User: How can a small helical binder cover a site where hydrophobic side chains lie among arginines and acidic residues? The target is a PadR N-terminal domain-containing transcription regulator from Bacteroidota, and the design is a 69-residue minibinder.

Target: MKKYQLGEFEEVVLLTICILNNDAYSIAIKDEIESRLARTVSMGALHTALVRLEDKGYLKSFAGESTEERAGRPKRYFKITSLGKKAMQHAKSTRDELWQAIPQTVWQANLATN

Starting design: SRLSRRDRRFLERLLSFYYEAYGGDPERAWRNFRADKADDLVRRIRRRLDRRDFIRFARRFLRRRYGVR

Modelled complex:
Amino acid sequence: MKKYQLGEFEEVVLLTICILNNDAYSIAIKDEIESRLARTVSMGALHTALVRLEDKGYLKSFAGESTEERAGRPKRYFKITSLGKKAMQHAKSTRDELWQAIPQTVWQANLATN
Amino acid sequence: SRLSRRDRRFLERLLSFYYEAYGGDPERAWRNFRADKADDLVRRIRRRLDRRDFIRFARRFLRRRYGVR
């Protein structure tokens, strides 16, 4: 029995990697999340999420070309795997099911009369 | 304290990602590592490694893996 384990921030990271496509390295991922969602992201929290996602098999990473301007340190790029796509799609589907189950009366504006 | 094989592998991979992002400063690695207080695996490792032991571990790993001092 397969169990998709995907935290909220991990899902945001996976989505952002998909958005960035071929440009998903850690600094670009951080900048994209902060720009799109107006939320502060620590590099520590981001890198922890990336390691855990890779451990779960949801990401693969690879080194780009080494350059002299980075003292021989290549950028590391991240790509979502087939398993990661399934996990992300499952998280969306589960959330959509819960959204669909909300009674319409919940969205009424006047709840102060309890 | 001794790290399990799994926790050691996690920390080594984390240190590699730190290095590739911004270089091999073990002090910066410590600051980034402790900033993630909510992660269960980070908290488990922090209970076994204080700052001094973390920095020593990070220096040894970065030297072995990347040749930095």

Expert: It has to bury nonpolar surface without stranding polar groups away from water or a partner. At the start, binder helix 1 lies against the target helix bearing H47 and V51, reaching the target's loop residues R70 and R73 and strand residues R76 and F78. Binder helix 2 and the following loop meet target G44, A45, T48 and R52. All structures and outcomes here come from a predictive model, not from measurement.

User: What does the mutation L14Y do in the first trial?

Expert: It scores below the starting design. L14, in helix 1, rests against target H47 and V51, whereas with tyrosine the binder cannot be placed reliably. The larger, more polar ring may not fit there.

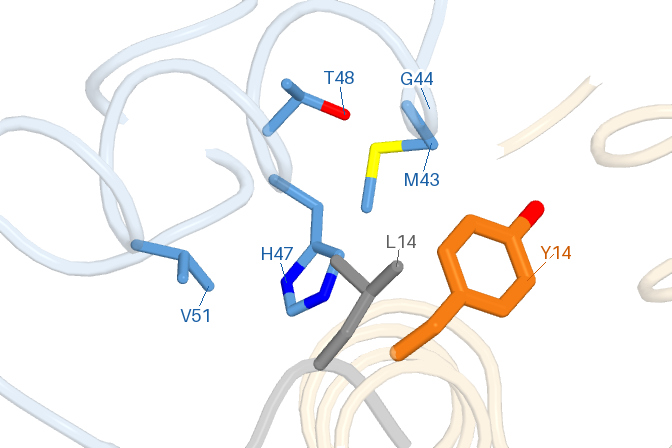
L14Y beside target H47, T48 and V51, with the old side chain gray, the new one orange and target residues blue. In every panel, a dashed line is a polar contact in that particular model; the text follows the consensus of the predictions, so the two can differ.

User: What about F17L+L41T?

Expert: The modelled interface improves, and this becomes the running best. In helix 1, L17 keeps phenylalanine's contacts with target H47 and F78 but gives up L50, V51 and R76. In helix 3, T41 hydrogen-bonds to target R52, which leucine only grazed. Either mutation could be responsible.

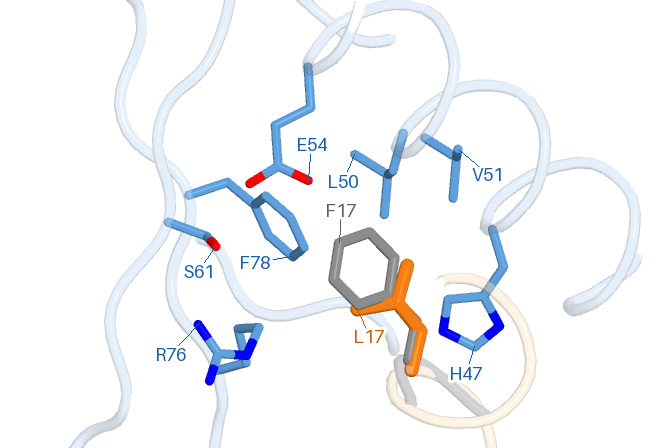
F17L among target H47, L50, V51, R76 and F78.

User: And F10L on that design?

Expert: The predicted effect is negative, so F10 stays. Both side chains reach from helix 1 to target V51, so the contacts alone do not explain the difference.

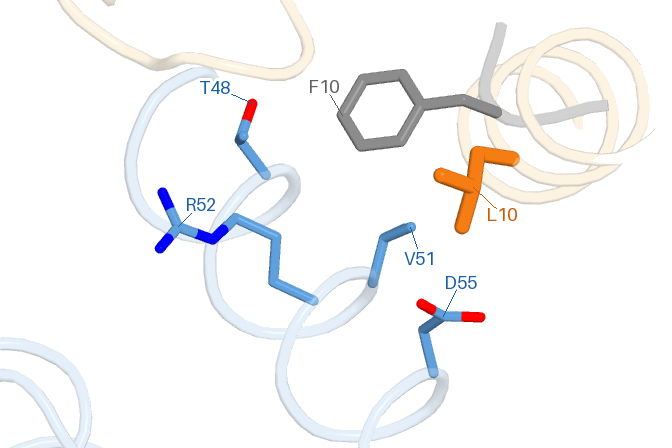
F10L near target T48, V51 and R52.

User: How does L14F+E20R fare?

Expert: It scores far below the running best, with no dependable binding geometry. Beforehand, binder L14 touches target H47, while E20, also in helix 1, makes backbone hydrogen bonds to target R70 and R73 and a salt bridge with R76. An arginine among those arginines is plausibly repelled, though the bulkier F14 may contribute.

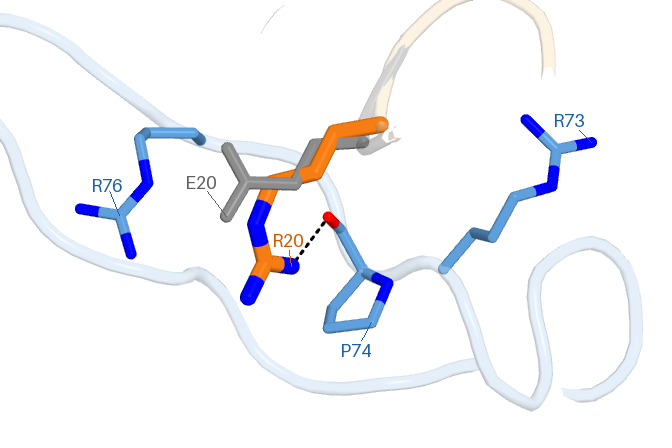
E20R beside target R73, P74 and R76.

User: What happens with L14E+L17H?

Expert: The design is much less likely to bind, by the model, and its placement is uncertain. Both leucines cover target H47, and L17 also meets target F78. Burying charged or polar replacements there probably costs too much lost hydration.

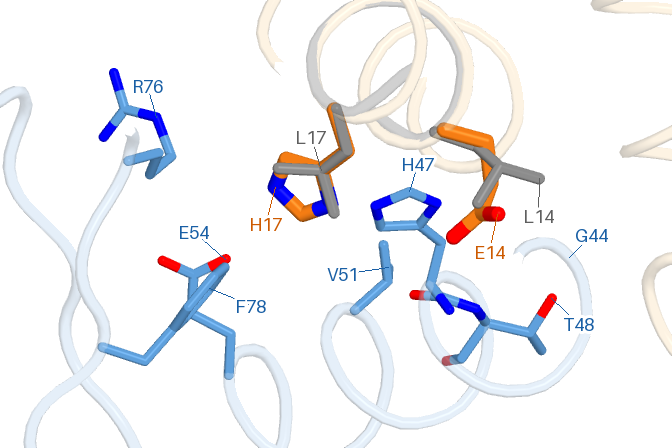
L14E+L17H laid onto the earlier design's pose, near target H47, V51 and F78.

User: What does F10W+D36L give?

Expert: The modelled interaction gets weaker. W10 retains the contact with target V51, but loop residue 36 trades target A45 and T48 for G44. Binder R65 also ends up near the like-charged target R76. The effects of the two mutations cannot be separated.

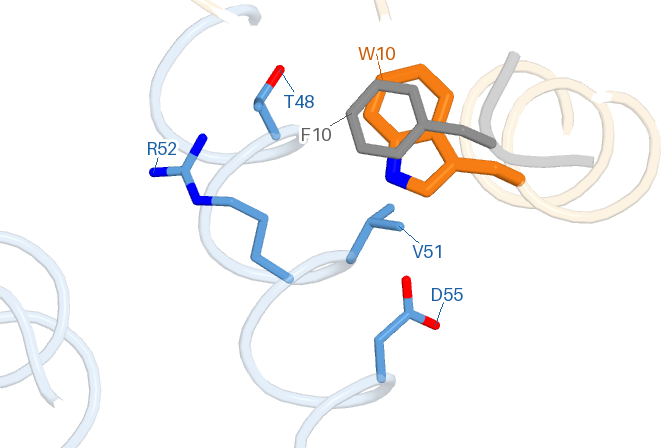
F10W near target T48, V51 and R52.

User: And E20W+D39G?

Expert: The modelled interface deteriorates sharply, leaving no trustworthy arrangement. The pair removes the salt bridges from binder E20 to target R76 and from binder loop residue D39 to target R52. Losing those charge partners is a likely cause, although tryptophan's bulk or glycine's flexibility could also matter.

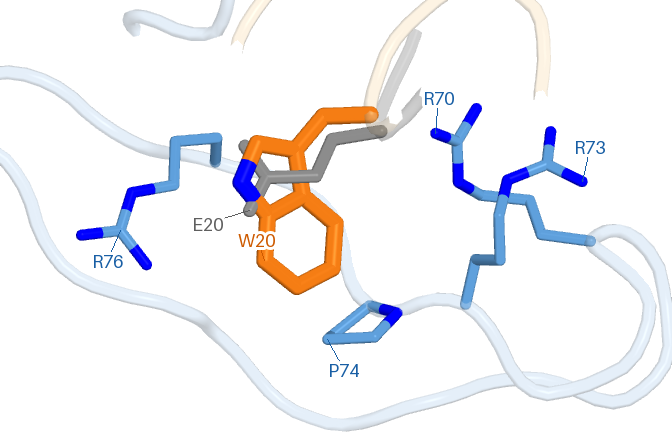
E20W beside target R70, R73 and R76.

User: How does R13E+A21E compare?

Expert: It scores far below the running best, and the model cannot settle on a placement. In helix 1, R13 touches target V51, pairs with E54 and hydrogen-bonds to S61, while A21 lightly brushes target S26, H47, R70 and their neighbours. Glutamate at 13 might repel target E54, and at 21 it might be too long.

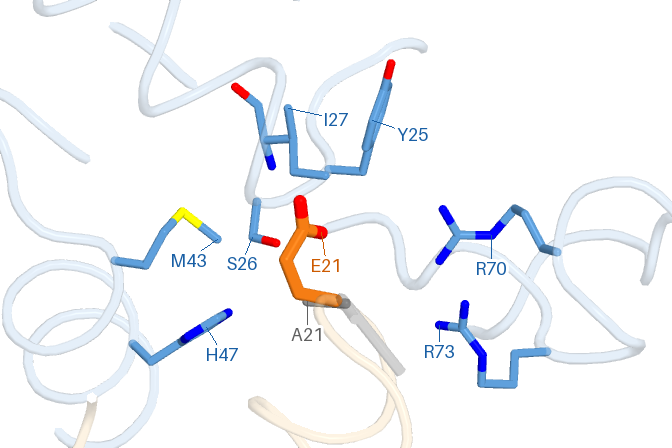
A21E laid onto the earlier design's pose, among target S26, M43, H47 and R70.

User: What comes of Y19H?

Expert: The predicted effect is strongly negative. Y19, in helix 1, lies against target R73 and makes a backbone hydrogen bond to it; the histidine variant has no reliable docking position. Tyrosine's broader ring may support the arginine better.

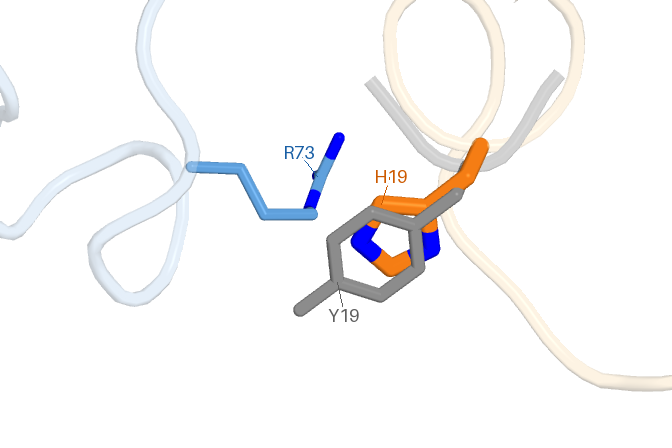
Y19H laid onto the earlier design's pose, beside target R73.

User: And Y19E+Y22S?

Expert: This pair scores below the running best. E19 loses the backbone hydrogen bond and only skims target R73, suggesting that opposite charge cannot replace the ring. S22, also in helix 1, loses tyrosine's faint contacts with target M43 and H47, which may contribute.

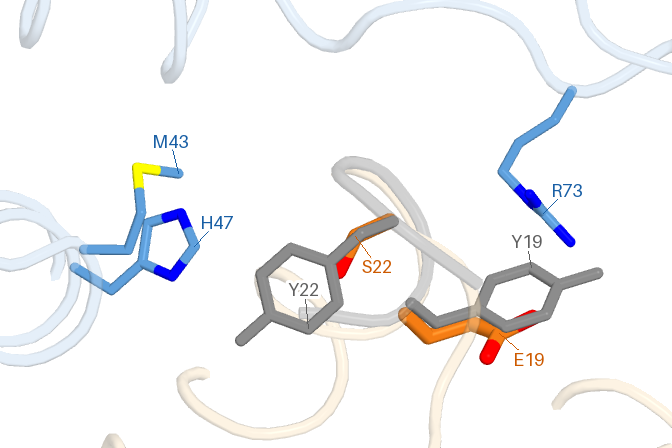
Y19E+Y22S near target M43, H47 and R73.

User: What does Y22F do?

Expert: The modelled interaction gets stronger, making this the running best. Y22 grazes target M43, H47 and R73, and F22 grazes only R73, so the contacts offer no explanation. Removing the hydroxyl might make the ring easier to bury.

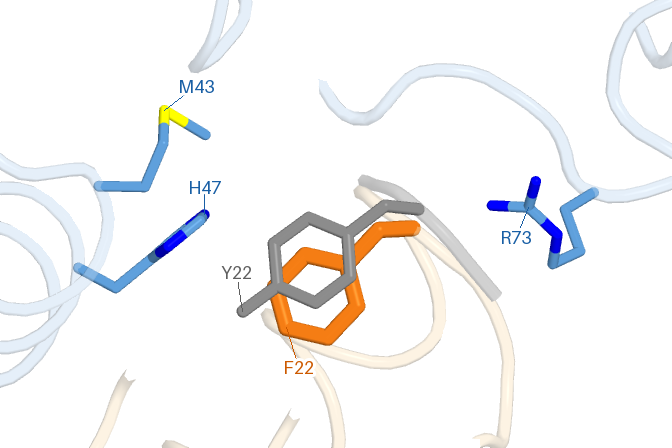
Y22F near target M43, H47 and R73.

User: How about N32D?

Expert: By the model, it is less likely to bind. N32, in helix 2, hydrogen-bonds to the backbone of target G44, but aspartate finds no lasting partner. The binder shifts: its F10, Y18 and E20 gain contacts, while R13 and L14 leave target V51 and L17 leaves target F78. A negative charge seems poorly suited here.

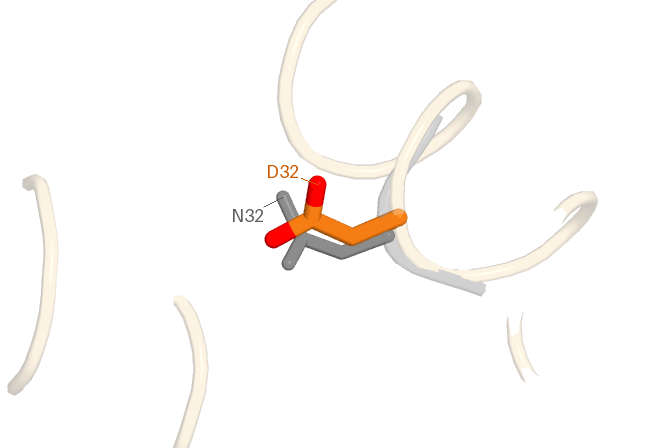
N32D with the old binder laid onto the new pose and no target residue close enough to draw.

User: What happens with A21D+R65E?

Expert: The modelled interface improves, and both mutations carry forward. Where alanine made only glancing contacts, D21 hydrogen-bonds to target S26 and H47, forms a salt bridge with R70 and makes a backbone hydrogen bond to R73. Binder F22 also gains target M43, and binder N32 bonds to target H47. Position 65, in helix 4, has no steady contact either way, so D21 is the likelier contributor, though it is not tested alone.

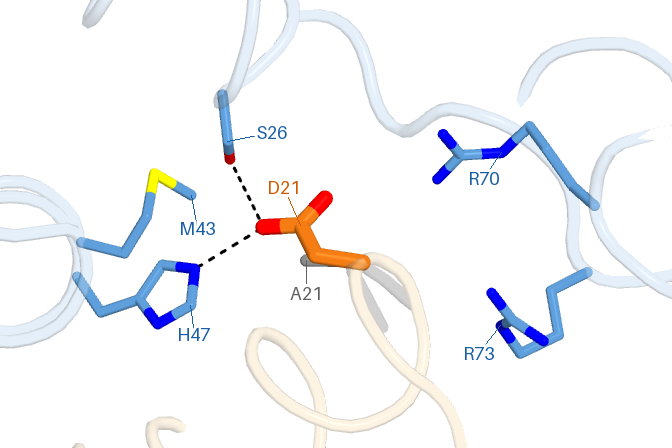
A21D among target S26, H47, R70 and R73.

User: And D21A+A35S?

Expert: The predicted effect is negative. S35, in helix 2, swaps alanine's contact with target G44 for a hydrogen bond to target S42, but D21's polar network disappears, as does the contact of binder F22 with target M43. This supports a role for D21 without isolating it.

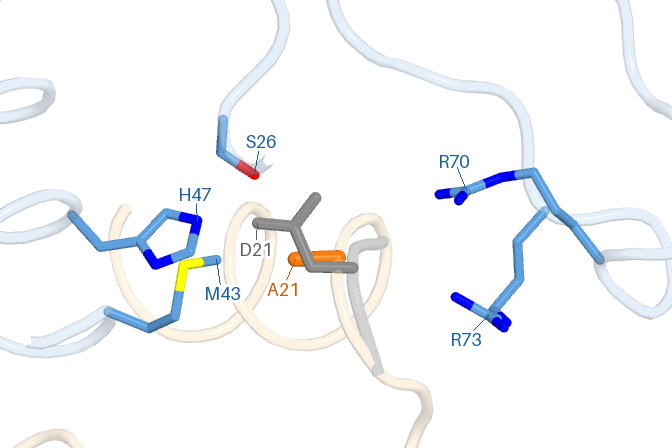
D21A among target S26, H47, R70 and R73.

User: How does S16D fare?

Expert: The modelled interaction gets much weaker. Neither residue at this helix 1 position holds a target contact. However, despite some new packing, binder E20 loses its salt bridge with target R76, and binder D21 and N32 lose hydrogen bonds to target R73 and G44, respectively. Another acid near E20 may disturb that network.

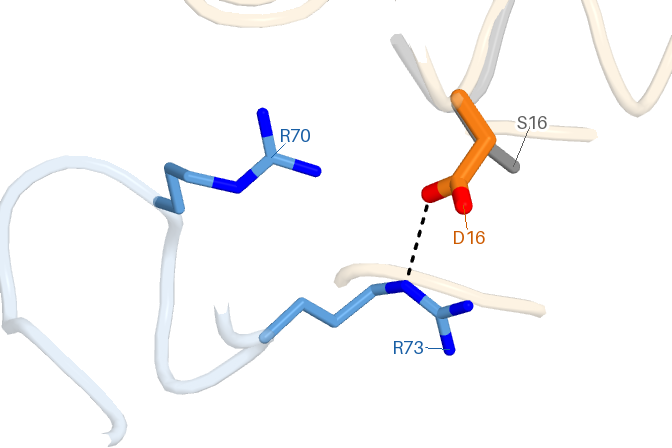
S16D with the old binder laid onto the new pose, near target R70 and R73.

User: What about A35E?

Expert: It scores about level with the running best, so A35 stays. Glutamate keeps the contact with target G44, bonds to its backbone and touches target S42. The cost of dehydrating the acid may offset those additions.

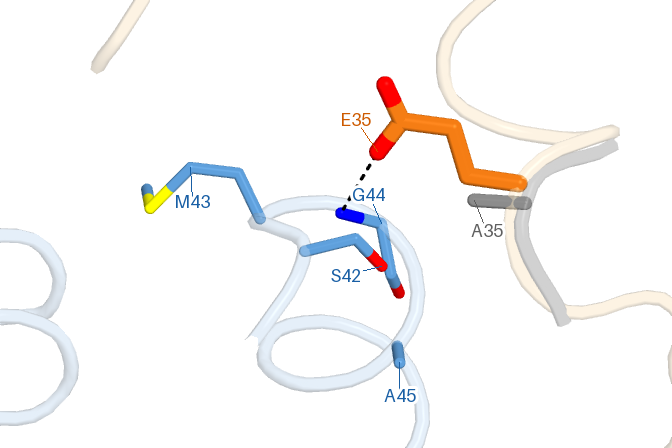
A35E beside target S42 and G44.

User: What does S16I+N32S+Y66F give?

Expert: It scores above the running best and replaces it. I16 now brushes target R76, S32 gives up asparagine's hydrogen bonds to target G44 and H47, and position 66 in helix 4 still has no steady contact. Binder L14 gains target T48, while binder D21 gains target M43 but loses its backbone bond to R73. Better packing may outweigh the lost bonds, but no single mutation can take the credit.

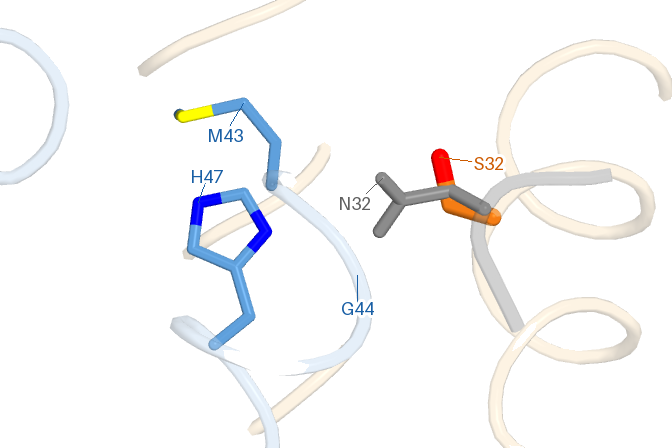
N32S near target M43, G44 and H47.

User: And R13W+Y18T+E20L?

Expert: The modelled interface deteriorates severely, with no credible placement remaining. In the running best, binder R13 touches target V51, binder Y18 rests on target H47, and binder E20 pairs with target R76. Losing that acid fits the earlier trials, but all three helix 1 changes could matter.

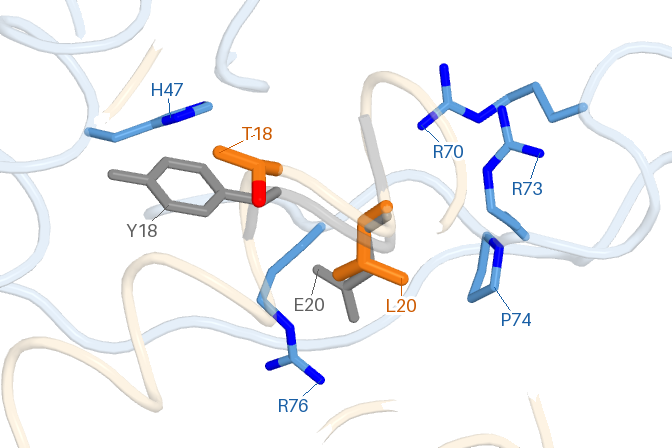
Y18T+E20L near target H47, R70, R73 and R76.

User: Which design is best overall?

Expert: The one carrying S16I+F17L+A21D+Y22F+N32S+L41T+R65E+Y66F. It scores far above the start, and its interface is predicted with confidence.

Final design: SRLSRRDRRFLERLLILYYEDFGGDPERAWRSFRADKADDTVRRIRRRLDRRDFIRFARRFLRREFGVR

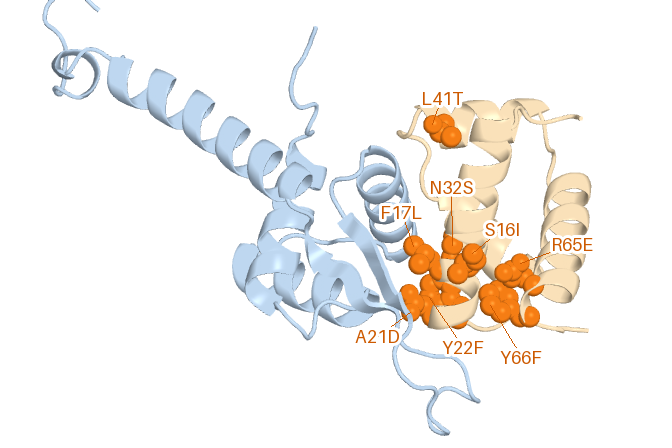
The final complex, with the target pale blue, the binder pale orange and side chains that differ from the start as orange spheres.

User: What does this target want from a binder?

Expert: The predictions favor a hydrophobic face on helix 1, with acids placed to meet the target's arginines. Binder F10, L14, L17, Y18 and F22 cover target M43, H47, T48, V51 and F78. Single mutations favor phenylalanine over leucine at 10, leucine over tyrosine at 14, phenylalanine over tyrosine at 22, and tyrosine over histidine at 19, against target R73.

Around that face, binder E20 pairs with target R76, and the short acid D21 links target S26, H47 and R70. Binder D36 bonds to target T48, binder D39 and T41 hold target R52, and binder R6 pairs with target D55. Support for these comes from contacts and combined mutations, so it is less direct.

The predictions disfavor polar replacements for the leucine pair, variants lacking E20, and aspartate at 16 or 32. Even beside so many arginines, they favor negative charge where it has a well-placed partner, rather than throughout the interface.